# Mutations in a minibinder against endoribonuclease YbeY

The starting design was a helical minibinder of 90 residues, modelled against endoribonuclease YbeY from Rhodospirillales.

Target sequence: MSINLEIRHKNWINLVGDPKGLCLCAARAALKSVGVSGQNIEIGVILADNKFVQILNQKWRGKDFPTNVLAFPNQERHDDLSRLNLLGDIVIAAGVVKQEAKDQKKTISDHVAHMIVHGTLHLLGYDHISEKSAVEMELLEINALSGINIANPYFSN

Starting design: LKILSKKQKKRMKKAAKELKKILKVYEKASEEEAEKLLEELGEKLKKIGTSPIVAAAAVEEVVEELGADEDELYDIMSKALAKDQKVYTF

The two are predicted to dock like this:
């Protein structure tokens, strides 16, 4: 498995000590939770500021505010000349994630890992539109994060 | 967006080239012609592997090169991609 990491906002270096290692570790955990081999899988990750995410959120979801994470699945296996599977792109807003981690009393690294797991599951075709799909997706997230020593993010105590 | 990977930068340049080709023709097109042009652009963007990130970078490239209206270019790109592009948040 490979991660094409782009750091668009320099503050990410101060927020997370090893951004590439964290993203790779979390994405691998998501693949493992669904029983998918990481062989020949590629994911794009952009660690951005709030403004960049706000622009994308407005253009693609019609929402003129930043969100924590955006996941853009690659709809087609258009690379017929390659064995490499490009799952899509994940974009994370630094300011939103930092504030949420503070509000939820978790480390920024743990919260970012959760956002990468969540985004990776979306790139694999999971959603949370129905109650059944939401429960299934949350259980996969919990299992993935447990595998990398991160507490259940849905625990309210 | 100039901090793209080598693969994303290649795709961005190809997408920007296609966007530039369609601009002049699109502005003069009837509603029916514009719809066909958007479908053709969308097919080319899919073959290139144009994600929303690559599309955003392609728009910025064309704005920088030609001084085109960024909102118009985003509208063209989003309409060309929107039929098949899913987006999710937390």

The binder's N-terminus lay by target Asn4, Arg8 and Phe52, and its third helix met target Ile46, Trp60, Phe72, Asp89 and Val91. Its fourth helix rested against target Lys59 and Trp60, while its C-terminal tail ran along the target strand around Ala71 toward His114 and His118. Every structure here, and every gain, loss or unchanged result, was computed rather than measured.

Step 1. M77L left predicted affinity about the same. In the binder's fourth helix, methionine and leucine alike only grazed target Trp60, so the swap probably mattered little to the interface. The starting design remained the current lead.

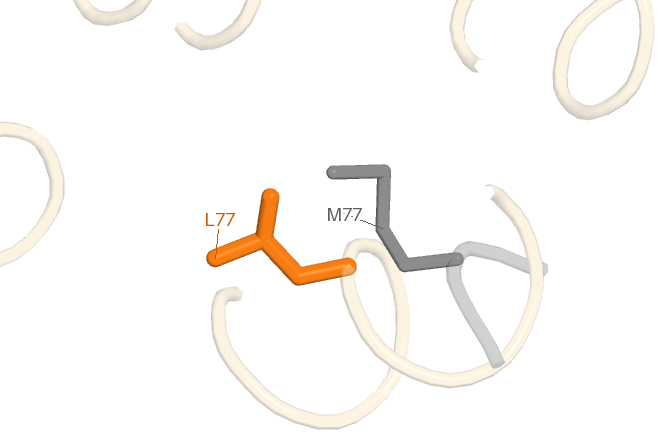
M77L, with the old side chain gray and the new one orange; target residues, blue in close-ups, are too distant to appear here. Here and below, any dashes link polar atoms that lie close in one sampled model; the description keeps to bonds found in a majority of the models.

Step 2. L81Y was predicted to be neutral and was not kept. Tyrosine packed against target Trp60 from the fourth helix, as leucine had, suggesting that either an aliphatic or an aromatic group could cover that ring.

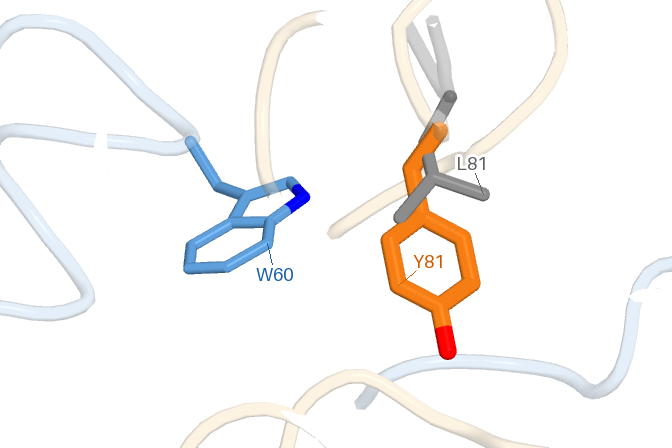
L81Y beside target Trp60.

Step 3. T89M gave a predicted loss and was dropped. In the binder's tail, Thr89 had leaned on target Arg61 and hydrogen-bonded to Thr67 and the Val69 backbone, while its own backbone bonded to His118 and His128. The mutant could not be placed reliably, but a longer side chain with no hydroxyl plausibly suited this polar site poorly.

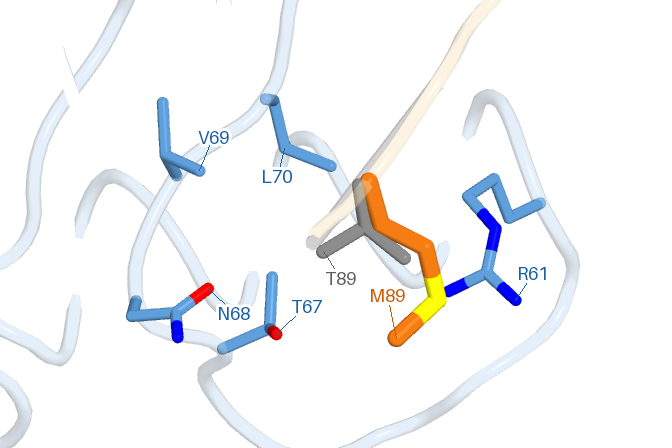
T89M with target Arg61, Thr67, Asn68, Val69 and Leu70.

Step 4. Predicted affinity decreased with F90I, which was set aside. The binder's terminal phenylalanine had nestled among target Asn68, His114, Met115, His118 and Tyr154. The mutant's position was uncertain; a smaller, branched isoleucine presumably could not fill the space as the flat ring did.

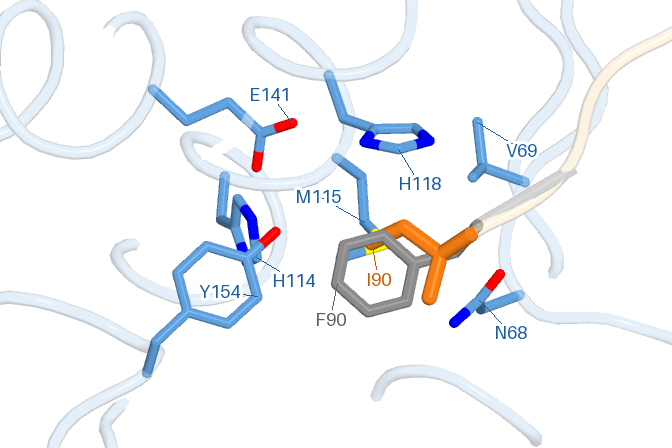
F90I among target Asn68, His114, Met115, His118 and Tyr154.

Step 5. Y88Q produced a predicted loss and was discarded. Binder Tyr88 had paired backbone to backbone with target Ala71 and packed on Pro73 and His122. No dependable arrangement emerged for the mutant. Since glutamine can make the same backbone bond, the missing ring was the likelier cause.

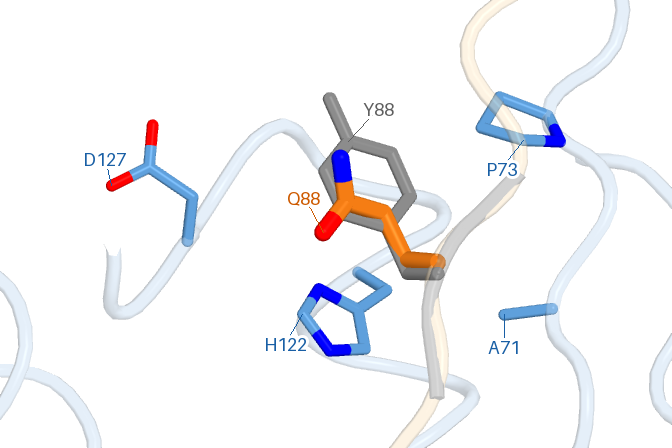
Y88Q with target Ala71, Pro73, His122 and Asp127.

Step 6. L1M made no appreciable difference to predicted affinity and was not adopted. At the binder's N-terminus, leucine had touched target Arg8 and Phe52, whereas methionine retained only Arg8. The Phe52 contact from this position seemed dispensable.

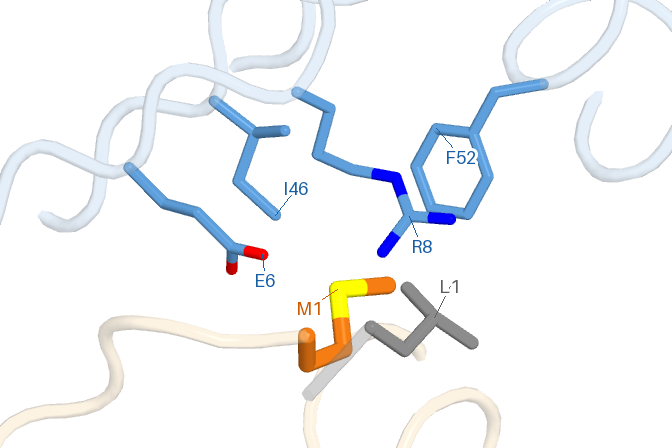
L1M near target Glu6, Arg8, Ile46 and Phe52.

Step 7. L73G brought a large predicted gain and became the current lead. Neither leucine nor glycine made steady contact with the target from this position in the fourth helix. Elsewhere, binder Ile3 picked up packing on target Asn4 and a backbone hydrogen bond to Glu6, while binder Ser5 left Asn4, and binder Gln8 and Ser51 lost their bonds to target Asp89. These shifts did not clearly explain the gain. Glycine usually destabilizes helices, but removing the leucine may have let the binder's helices settle differently.

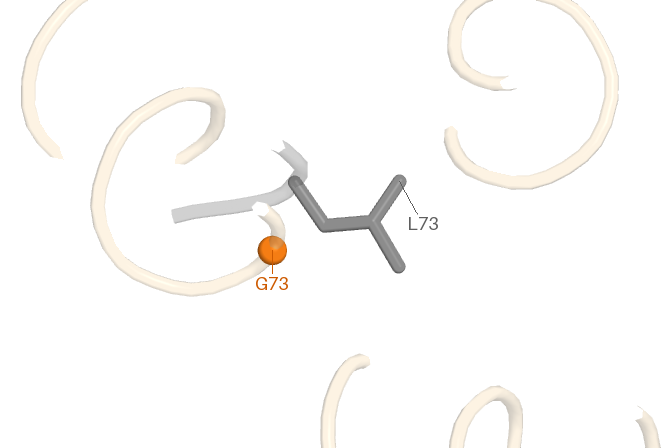
L73G, with no target residue near enough to be drawn.

Step 8. With V87F, predicted affinity decreased sharply, and valine was retained. Binder Val87 had fitted between target Trp60, Arg61 and Phe72. The mutant had no trustworthy placement, but the phenyl ring was probably too bulky for that recess.

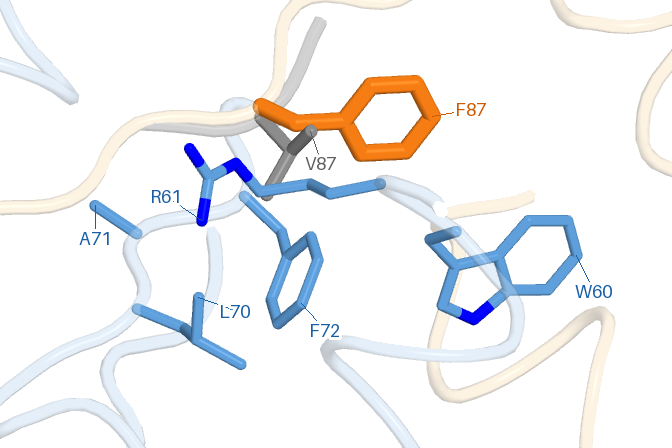
V87F with target Trp60, Arg61, Leu70, Ala71 and Phe72.

Step 9. Q8R increased predicted affinity and joined L73G in the current lead. In the first helix, glutamine had by then only brushed target Leu86, whereas the longer, positive arginine formed a salt bridge with target Asp89, the likely source of the gain. Binder Ala56 and Lys86 also picked up packing on target Phe52 and Pro73, respectively, although the N-terminus lost contacts with target Asn4 and Glu6.

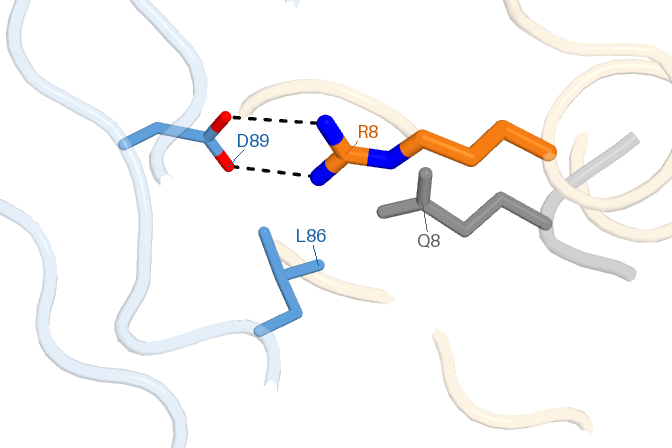
Q8R beside target Leu86 and Asp89.

Step 10. I3H yielded a predicted gain and was added to the current lead. Isoleucine, in the N-terminal loop, had scarcely reached target Glu6. Histidine packed against it and hydrogen-bonded to it through both backbone and side chain, and binder Lys2 regained a backbone bond to the same glutamate. The closer fit of the whole segment probably accounted for the increase.

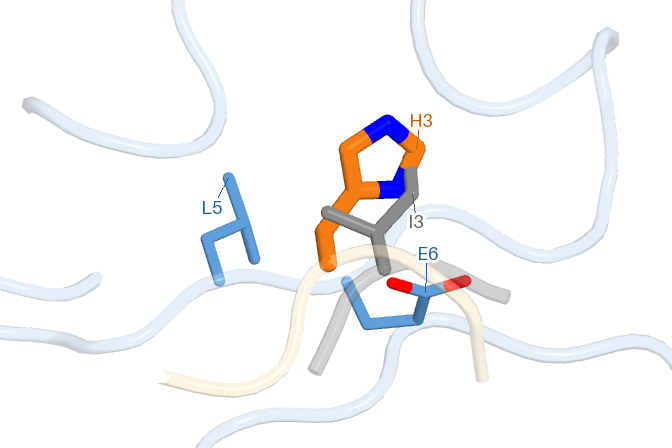
I3H beside target Leu5 and Glu6.

Step 11. Predicted affinity held steady with S5N, so the current lead stood. Binder Ser5 had barely met target Asn4; asparagine hydrogen-bonded to target Glu42, while binder Arg8 lost its packing on target Leu86. The changes may have offset each other, or both may have counted for little.

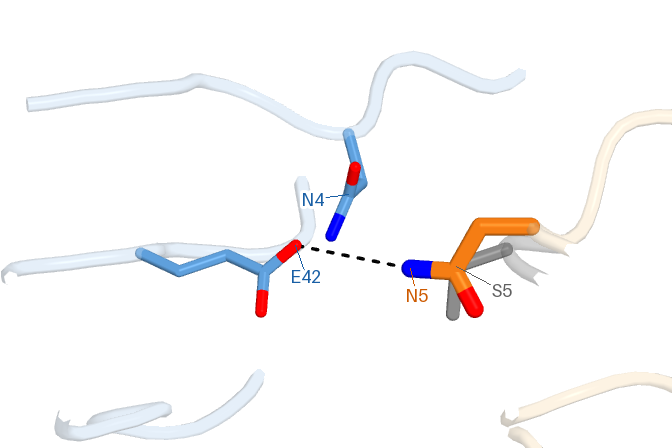
S5N with target Asn4 and Glu42.

Step 12. D75N had little effect on predicted affinity and was not carried forward. In the fourth helix, the aspartate's salt bridge with target Lys59 gave way to a hydrogen bond and packing against the same lysine. A neutral polar partner apparently served about as well as a charged one.

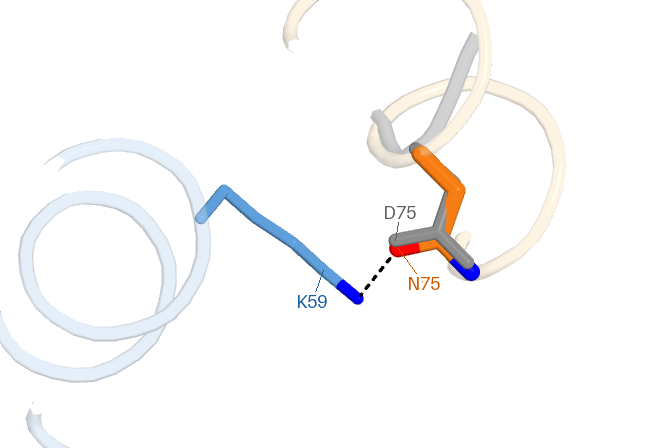
D75N beside target Lys59.

Step 13. H3L left predicted affinity essentially unchanged, and histidine stayed. Leucine kept the backbone bond and packing with target Glu6 but could not form a side-chain hydrogen bond. That bond therefore seemed unnecessary for the predicted gain in step 10.

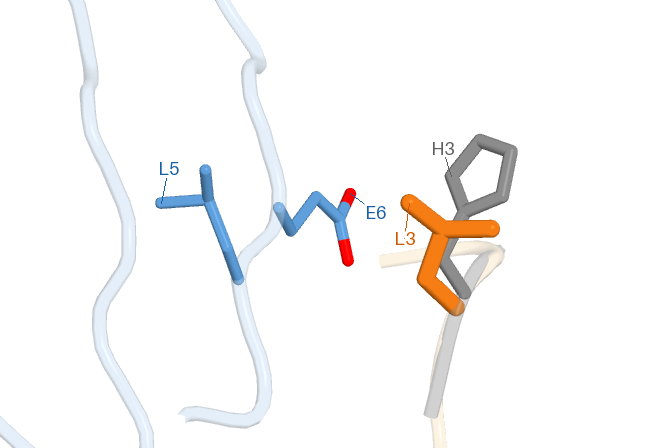
H3L next to target Leu5 and Glu6.

Step 14. I53D caused a large predicted loss and was rejected. From the third helix, isoleucine had packed on target Ile46 and Asp89. The mutant complex could not be modelled with confidence. Aspartate likely both removed hydrophobic packing and put a negative charge beside target Asp89.

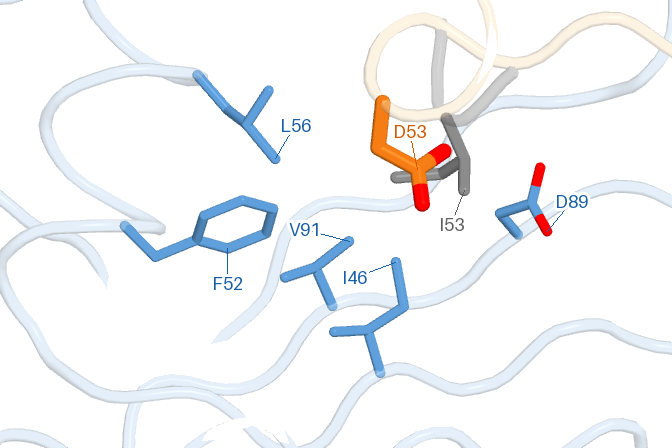
I53D with target Ile46, Phe52, Leu56, Asp89 and Val91.

Step 15. H3R was neutral for predicted affinity and was not taken up. Arginine preserved the backbone bond and packing with target Glu6, but lost histidine's side-chain bond and formed no salt bridge. Histidine, leucine and arginine all lack isoleucine's branch next to the backbone, which may have let them lie closer to the glutamate.

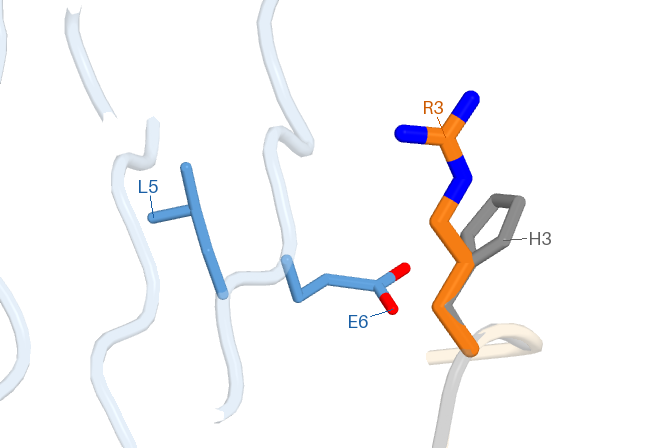
H3R alongside target Leu5 and Glu6.

Step 16. R8E decreased predicted affinity, so arginine was kept. Glutamate still packed on target Leu86, but the salt bridge with target Asp89 was replaced by two negative charges close together. Binder Gln85 and Lys86 also lost contacts with target Pro73, and new packing by binder Leu1 and His3 did not compensate. Together with step 9, this suggested that charge mattered here.

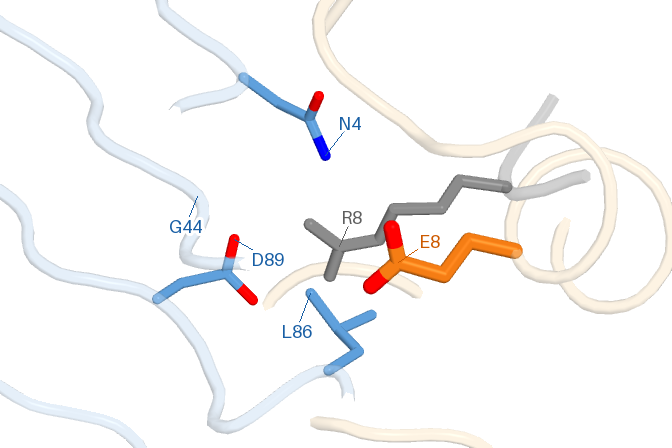
R8E with target Asn4, Gly44, Leu86 and Asp89.

The best design overall was the lead from step 10, carrying I3H, Q8R and L73G. It showed a large predicted gain over the start, and its interface was modelled with confidence.

Final design: LKHLSKKRKKRMKKAAKELKKILKVYEKASEEEAEKLLEELGEKLKKIGTSPIVAAAAVEEVVEELGADEDEGYDIMSKALAKDQKVYTF

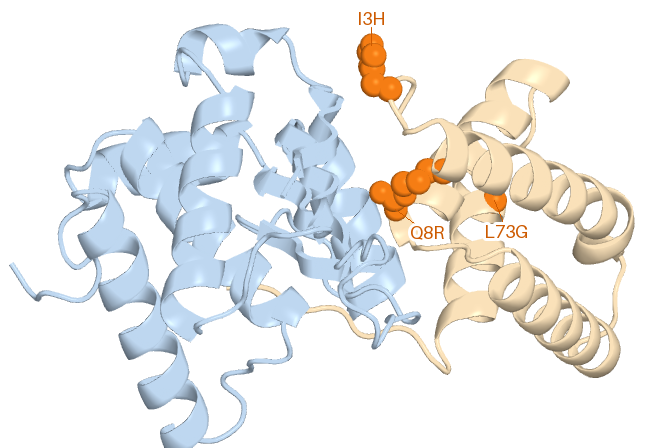
The final complex, with the target pale blue, the binder pale orange and the side chains that differ from the start as orange spheres.

Against this target, the predictions favored an intact binder tail: compact Val87 between target Trp60, Arg61 and Phe72, aromatic Tyr88 on Pro73 and His122, small polar Thr89 by Thr67, and aromatic Phe90 among His114, Met115, His118 and Tyr154. Near target Ile46 and Asp89, they favored a hydrophobic side chain at binder position 53 and a positive one at position 8. Binder position 3 accepted histidine, leucine or arginine, each packing on target Glu6 with a backbone bond to it. Glycine was favored over leucine at binder position 73, for unclear reasons, while positions 1, 5, 75, 77 and 81 tolerated the substitutions tried. The predictions argued against acidic residues near target Asp89, extra bulk at binder positions 87 and 89, and removing the rings at 88 and 90.